# Reading an antibody interface with a DUF4440 protein

The starting design is an antibody Fv modelled against a strand and nearby loops of its target, a DUF4440 domain-containing protein from Marispirochaeta.

Target: MTDTNGISKKELIAREELLLNKGIRNDREQINRIVEENCIEIDEHGRKAYSSKAGLEKLDGVFYISDTASEMIMLSEDTALLLYEAVKTKNNSRTKANCSSIWKSTNGEWKVIFHQRTNLRE

Starting design: VH: EVQLQQSGPELVKPGASVKMSCKASGYTSDDYYMHWVKQKPGQGLEWIGFISSHGVFSKYNEKFKGKATLTSDKSSSTAYMELSSLTSKDSAVYYCARVELGRNVMEYWGQGTTLTVSS VL: DVLMTQTPLSLPVSLGDQASISCRSSQSLVNSKGNNLLEWYLQKPGQSPKLLIYKASNRFSGVPDRFSGSGSGTDFTLKISRVEAEDLGVYYCFQNLTTPRTFGGGTKLEIK

Co-folded model of the target and the binder:
């Protein structure tokens, strides 16, 4: 029997923000609660990595999610696509990226299974 | 507060099709499913199915597959149900009920659309 | 399909009485997180159903504390500690665990 408890966009963005938190991202125990074992990441340079083999790439700068440019689409009762704009700050420079994530619920626990970041030019 | 306004009563002949609507007003988001529920006169409630706001994901009671088709127009905050090949067994009040994702309960209900199928 | 059986079908009461309504499901309503996905709705005459209780025992916002839900697994109870005139109508239990979602047959709460 599959749980059909949907997730709100606000709740899913809050979970996404944990991925962008440098302290959380570097803590293996905490990150394992929100990242699926075989999560696929595609970075801003188009490089693909699997979390089970290489771990998550360390963040280069401070990121936050733009509160006005996000959309969530339920793909099934346990799978959601999250689209959003992230803003990176580093050395007084700001850059923007469009990001996509796929989140999947297993036993009511939502974990990311895919993330891709594409930088926007200034 | 969210309010759901359903389309008006329908009087139709057997064999026809009807499409009824459920429009949300007030504070709304895209984070919802719209459920549809049937109630024959003087009888209980029967769940038909639901559809997501983007229309990408839906679930149906097998009893209503082929009878009911659910659609959603996100831009107008309106969900639709089409009933086909109508018979007198389809005469009922039909409710829409909105489920906010994360809360997962039928929190808001429309006023109902009365369908009468007469020979 | 999960069969939801309500008893009694009709429950005549005097105002101020306690009322108790039973709902049994043909299979457990416990989800993977341990929650009972059982809801109670009230439909007053001429109105749409309204949510009273979710997850078996949680009162929905604005629902008076004279309403209480209890039970787990397959056996659930709705109690009204002091029936008021506004409480009259038909009560439905509803399982929200699996497709198809199913309602109980209803219990009509009415004045003796």
């Amino acid at each position: 029997m599959t749980d059909t408890n949907g997730i709100s966009k606000k709740e899913l963005i809050a979970r996404e923000e944990l991925l962008l938190n440098k302290g959380i991202r570097n803590d293996r125990e905490q990150i394992n609660r929100i990242v699926e074992e075989n999560c696929i990441e595609i970075d801003e340079h188009g490089r693909k990595a699997y979390s089970s083999k290489a771990g998550l790439e360390k963040l280069d700068g401070v990121f936050y999610i733009s509160d006005t440019a996000s959309e969530m689409i339920m793909l099934s009762e346990d799978t959601a696509l999250l689209l959003y704009e992230a803003v990176k700050t580093k050395n007084n420079s700001r850059t923007k990226a469009n990001c996509s994530s796929i989140w999947k619920s297993t036993n009511g626990e939502w974990k990311v299974i895919f993330h891709q970041r594409t930088n926007l030019r200034e | 507060e969210v309010q759901l306004q359903q389309s008006g009563p329908e009087l139709v002949k057997p064999g026809a099709s009807v499409k009824m609507s459920c429009k949300a007003s007030g504070y709304t988001s895209d984070d919802y499913y719209m459920h549809w529920v049937k109630q024959k006169p003087g009888q209980g409630l029967e769940w038909i199915g639901f559809i997501s706001s983007h229309g990408v994901f839906s679930k149906y009671n097998e009893k209503f597959k082929g009878k009911a088709t659910l659609t959603s127009d996100k831009s107008s905050s309106t969900a639709y149900m089409e009933l086909s090949s109508l018979t007198s067994k389809d005469s009922a009040v039909y409710y829409c009920a909105r489920v906010e994702l994360g809360r997962n309960v039928m929190e808001y209900w429309g006023q109902g659309t009365t369908l009468t199928v007469s020979s | 399909d999960v069969l939801m059986t309500q008893t009694p079908l009709s429950l005549p009461v005097s105002l101020g009485d306690q009322a108790s309504i039973s709902c049994r499901s043909s299979q457990s309503l416990v989800n993977s997180k341990g929650n009972n996905l059982l809801e109670w709705y009230l439909q007053k005459p001429g109105q749409s159903p309204k949510l009273l209780i979710y997850k078996a025992s949680n009162r929905f916002s604005g629902v008076p504390d004279r309403f209480s839900g209890s039970g787990s697994g397959t056996d659930f109870t709705l109690k009204i500690s002091r029936v008021e005139a506004e409480d009259l109508g038909v009560y439905y239990c509803f399982q929200n665990l699996t497709t198809p979602r199913t309602f109980g047959g209803g219990t009509k709460l009415e004045i003796k």

Heavy-chain Tyr33, His54, Val56, Phe57 and Leu101 line the target's Glu71–Glu77 stretch, while light-chain Ser32 and Lys33 meet target Asn107 and Gly108. Numbering runs sequentially along each chain. All structures and binding changes here are computed, not measured. Each candidate is compared with its parent, the best design so far.

## Heavy-chain M34S and R103S

Q: What happens to binding in the M34S/R103S candidate?

A: It likely goes down sharply. Neither original residue holds a steady target contact, and the candidate cannot be placed reliably, so contacts offer no explanation. Met34 may support its loop from within.

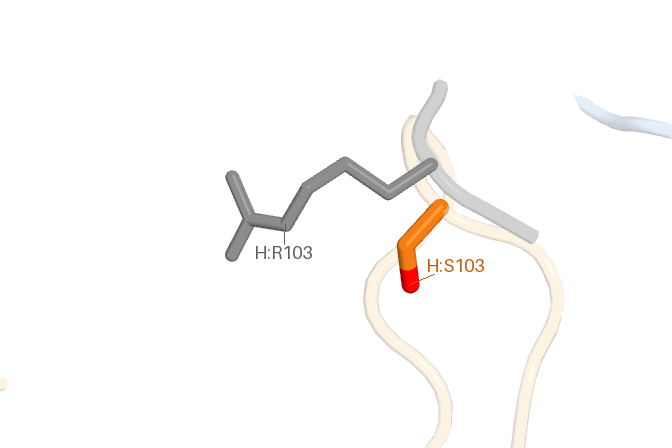
Heavy-chain R103S, with the old side chain gray and the new orange; target residues, blue in other close-ups, are too distant to draw. In every panel, a dashed line is a polar contact in that particular model; the description keeps to bonds found in a majority of the models.

## Heavy-chain H54V and light-chain N96T

Q: Predict the consequence of H54V/N96T for target engagement.

A: Probably much weaker engagement. In CDR-H2, His54 hydrogen-bonds to target Glu71 and rests against Ile73; light-chain Asn96 only grazes target Thr4. The new placement is uncertain, but valine's side chain cannot hydrogen-bond, which may contribute.

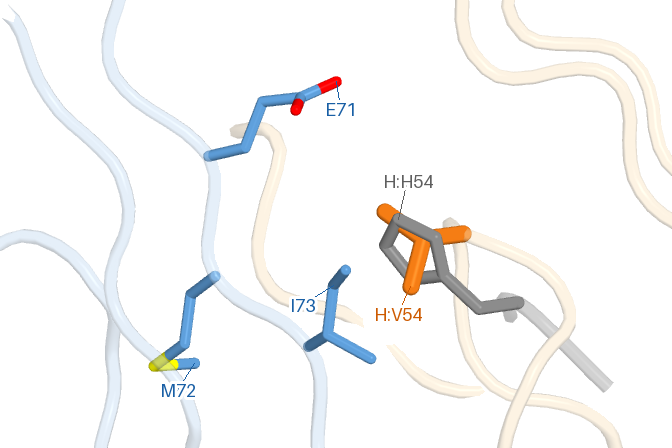
Heavy-chain H54V beside target Glu71, Met72 and Ile73.

## Heavy-chain F57L and R103S

Q: What is the expected affinity change for F57L/R103S?

A: An increase is predicted, and this candidate becomes the parent. Leu57 in CDR-H2 keeps phenylalanine's contacts with target Leu75, Ser76 and Glu77 and adds Met74, perhaps because a branched hydrophobe fits better there. Heavy-chain position 103 has no stable contact either way, though neither substitution is tested alone.

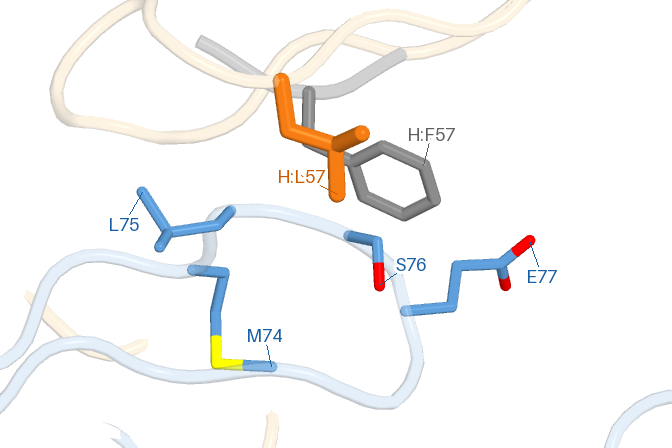
Heavy-chain F57L beside target Met74 through Glu77.

## Heavy-chain Y33L and L101R

Q: Does the Y33L/L101R candidate lose affinity for the target?

A: Yes, a large loss is predicted. Both original side chains lie against target Met74, and Leu101 shares a backbone hydrogen bond with target Ile7. No dependable arrangement emerges. Losing a ring or bringing charge to this nonpolar patch could be responsible.

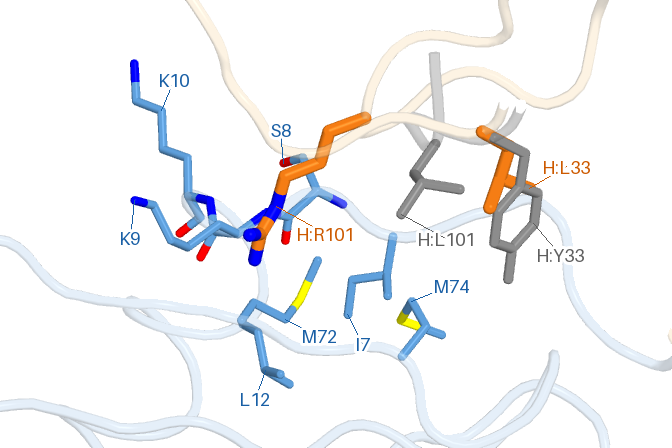
Heavy-chain Y33L and L101R overlaid on the parent's pose, near target Ile7, Met72 and Met74.

## Heavy-chain L57S and light-chain T99Y

Q: What happens to binding with L57S/T99Y?

A: It likely falls steeply. Leu57 covers target Met74 through Glu77, while light-chain Thr99 just brushes Glu77. The new contacts are unresolved; serine may give up too much nonpolar surface, or tyrosine may crowd the interface.

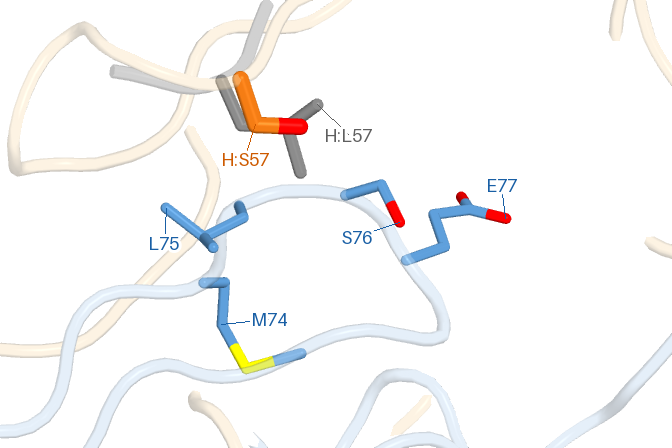
Heavy-chain L57S beside target Met74 through Glu77.

## Heavy-chain D30E and light-chain K33N

Q: Predict the consequence of D30E/K33N for engagement.

A: Probably little change, so the parent stays. Glu30 forms a salt bridge to target Lys9 that the shorter aspartate lacks. Light-chain Asn33 remains against target Gly108 but trades lysine's hydrogen bond to that backbone for one to target Asn5. A new salt bridge need not bring a net gain.

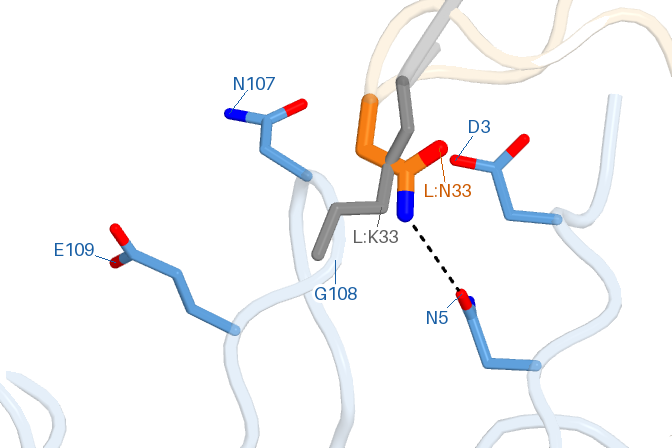
Light-chain K33N near target Asn5, Asn107 and Gly108.

## Light-chain V30L and L97S

Q: What is the expected affinity change for V30L/L97S?

A: None to speak of is predicted, and neither substitution is kept. Val30 in CDR-L1 skims target Met1, and Leu97 in CDR-L3 skims Met1 and Thr2. Their replacements make no lasting contact, suggesting these touches contribute little.

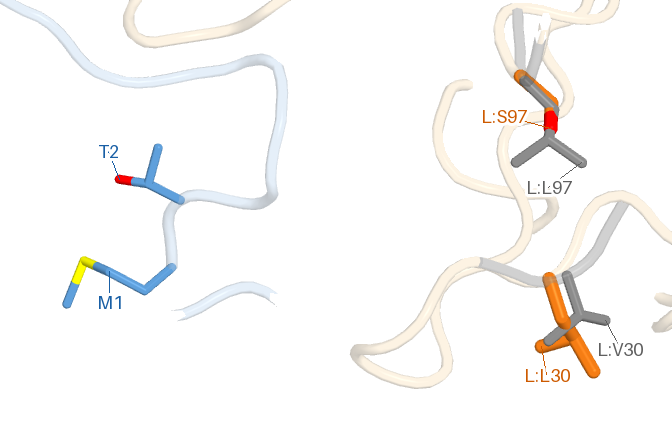
Light-chain V30L and L97S near target Met1 and Thr2.

## Heavy-chain Y33K and S52G

Q: Does the Y33K/S52G candidate lose affinity?

A: Yes, predicted affinity drops greatly. Tyr33 leans on target Met74, whereas Ser52 has no regular partner. The candidate's position is unclear. Lysine may replace the ring poorly, or glycine may loosen CDR-H2.

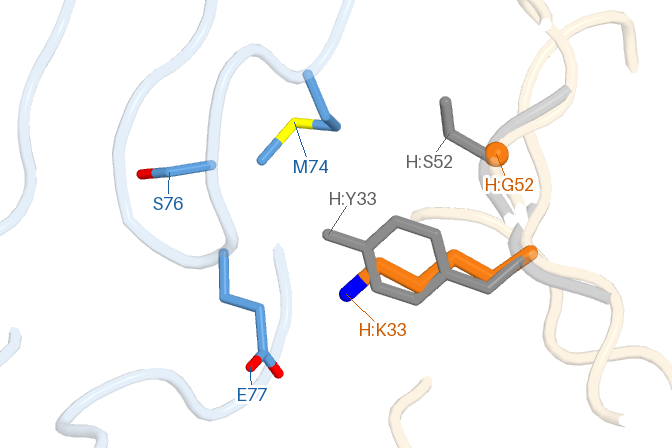
Heavy-chain Y33K and S52G overlaid on the parent's pose, near target Met74, Ser76 and Glu77.

## Heavy-chain M106K and light-chain K33N

Q: What happens to binding with M106K/K33N?

A: It likely goes up greatly, making this the new parent. Light-chain Asn33 sits against target Asn107 and Gly108, without lysine's hydrogen bond. Position 106 in CDR-H3 makes no steady contact before or after, yet the pose shifts, and heavy-chain His35, Val37 and Val99 now meet target Met1.

Burying that methionine may explain the gain. K33N gives no benefit alongside D30E, which hints at a role for M106K or the pairing without isolating either.

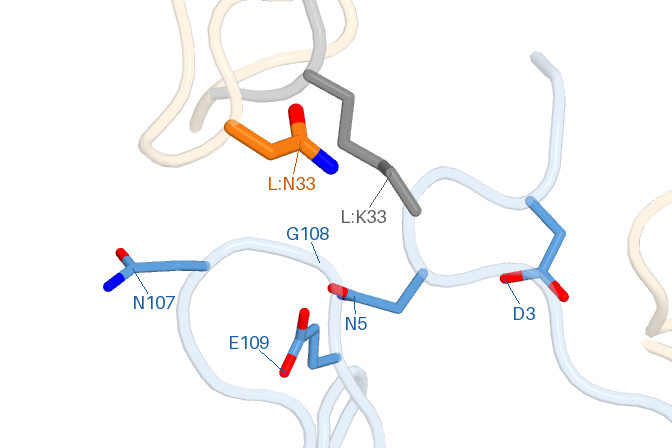
Light-chain K33N near target Asn5, Asn107 and Gly108.

## Heavy-chain V99F and E107D

Q: Predict the consequence of V99F/E107D for engagement.

A: Probably far weaker engagement. In CDR-H3, Val99 contacts target Met1 through Asp3, and Glu107 hydrogen-bonds to Met1's backbone. No trustworthy pose results. Phenylalanine may overfill the space, and aspartate may fall short of the bond.

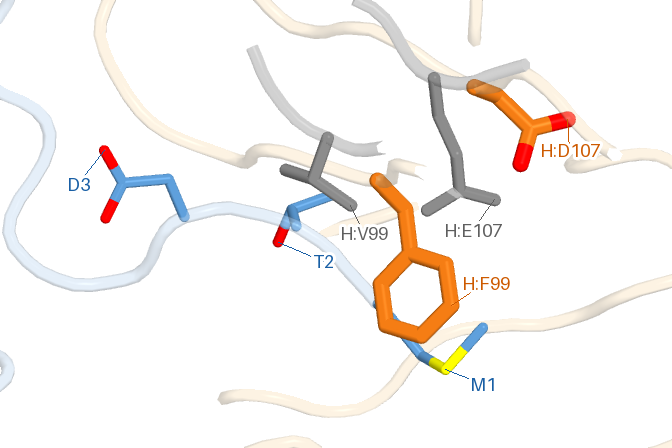
Heavy-chain V99F and E107D overlaid on the parent's pose, near target Met1 through Asp3.

## Heavy-chain Y33S and light-chain E39L

Q: What is the expected affinity change for Y33S/E39L?

A: A large predicted decrease. Tyr33 contacts target Met74, while light-chain Glu39 hydrogen-bonds to target Met1 and Thr2. The new geometry is uncertain, but serine lacks the ring and leucine lacks the carboxylate; either loss could matter.

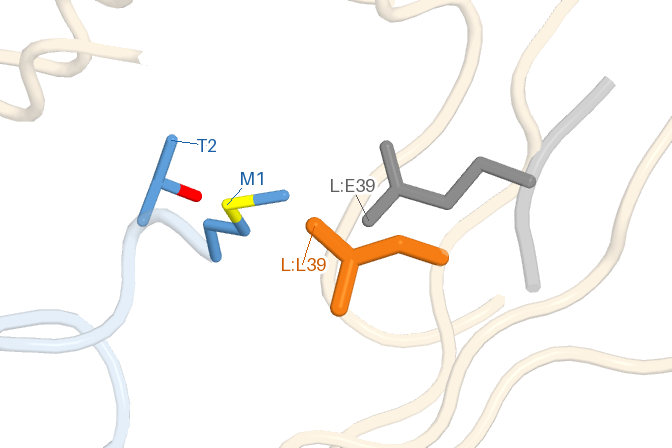
Light-chain E39L beside target Met1 and Thr2.

## Heavy-chain H54K and L101S

Q: Does the H54K/L101S candidate lose affinity?

A: Yes, a loss is predicted. Lys54 keeps the hydrogen bond to target Met72's backbone but loses the Glu71 hydrogen bond and Ile73 contact. Ser101 makes only glancing contacts where leucine presses against target Asp3 and Met74. Heavy-chain Leu57 also leaves Met74, although Tyr33 gains Asp3. Thinner packing plausibly contributes.

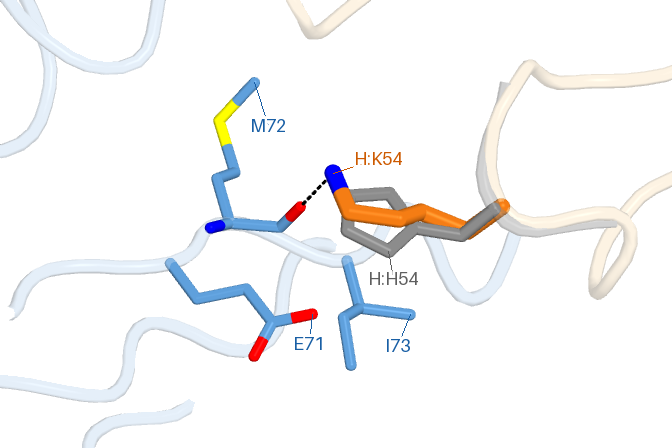
Heavy-chain H54K beside target Glu71, Met72 and Ile73.

## Heavy-chain V99A and S103Y

Q: What happens to binding with V99A/S103Y?

A: It likely goes far down. Ala99 loses valine's contacts with target Met1 through Asp3, and Tyr103 loses serine's hydrogen bonds to target Glu11. The pose shifts, taking heavy-chain His35 and Val37 off Met1. New contacts with target Lys9 and Met72 apparently cannot compensate.

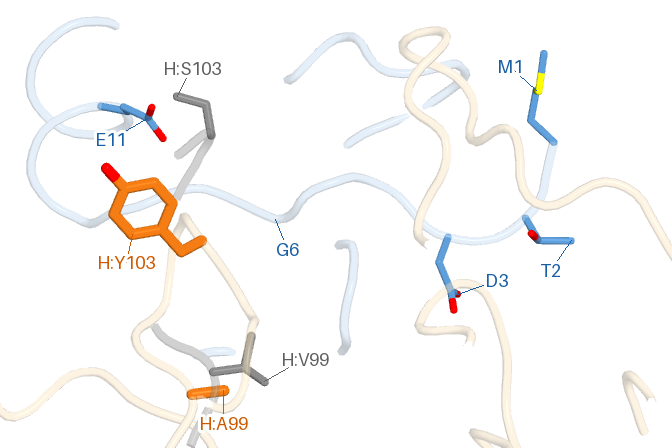
Heavy-chain V99A and S103Y near target Met1 through Asp3 and Glu11.

## Heavy-chain V56F and L101V

Q: Predict the consequence of V56F/L101V for engagement.

A: Probably no real change, and the parent stays. Phe56 retains the contact with target Ile73; Val101 retains Met74 but loses Asp3. Contacts elsewhere are both gained and lost. Staying hydrophobic may be what makes these substitutions tolerable.

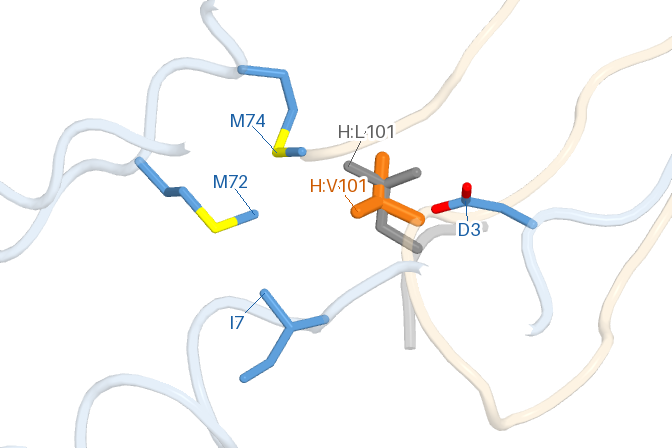
Heavy-chain L101V near target Asp3, Ile7, Met72 and Met74.

## Heavy-chain Y33L and light-chain R101P

Q: What is the expected affinity change for Y33L/R101P?

A: A steep decrease is expected. Tyr33 meets target Met74, and light-chain Arg101 forms a salt bridge with target Glu77. The candidate has no convincing placement. Leucine removes the ring, while proline removes the charge and may distort CDR-L3.

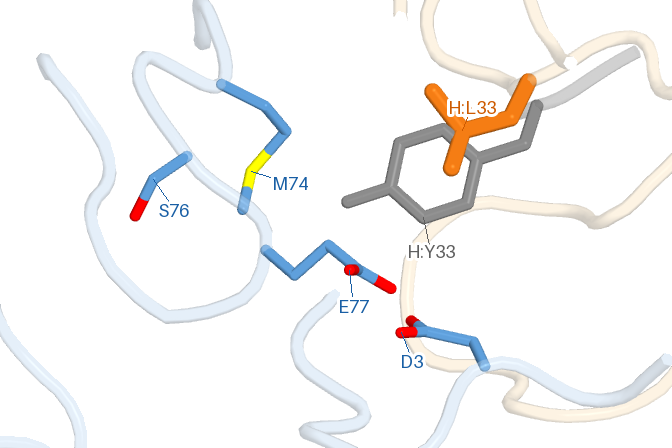
Heavy-chain Y33L overlaid on the parent's pose, near target Asp3, Met74, Ser76 and Glu77.

## What this target wants

The best design carries heavy-chain F57L, R103S and M106K with light-chain K33N. It has a confidently modelled interface and far better predicted binding than the start.

Final design: VH: EVQLQQSGPELVKPGASVKMSCKASGYTSDDYYMHWVKQKPGQGLEWIGFISSHGVLSKYNEKFKGKATLTSDKSSSTAYMELSSLTSKDSAVYYCARVELGSNVKEYWGQGTTLTVSS VL: DVLMTQTPLSLPVSLGDQASISCRSSQSLVNSNGNNLLEWYLQKPGQSPKLLIYKASNRFSGVPDRFSGSGSGTDFTLKISRVEAEDLGVYYCFQNLTTPRTFGGGTKLEIK

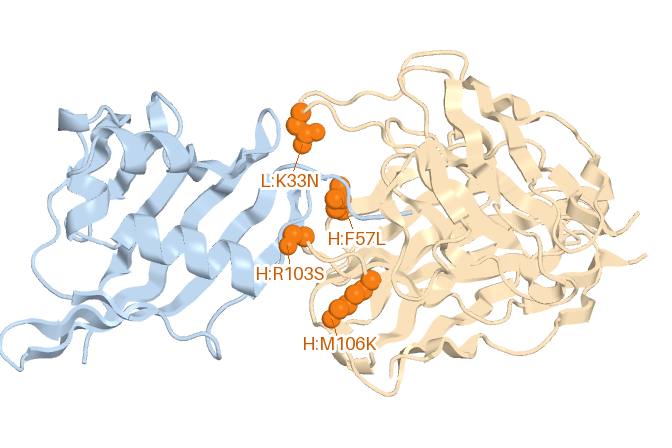
The final complex, with the target pale blue, the binder pale orange and substituted side chains as orange spheres.

The predictions favor enclosing the target's N-terminus between both chains. Heavy-chain His35, Val37 and Val99 surround target Met1, while heavy-chain Glu107 and light-chain Glu39 hydrogen-bond to its backbone. Valine appears well sized at heavy-chain position 99.

Along the target strand, they favor heavy-chain Tyr33's ring, hydrogen bonding from His54, and hydrophobic side chains at 56, 57 and 101. Heavy-chain Ser103 and light-chain Arg101 supply polar partners for target Glu11 and Glu77, respectively.

They argue against replacing heavy-chain Tyr33, putting small polar or charged residues against target Met74, and crowding or hollowing out the Met1 pocket. Because every candidate pairs two substitutions, these single-position preferences remain inferences.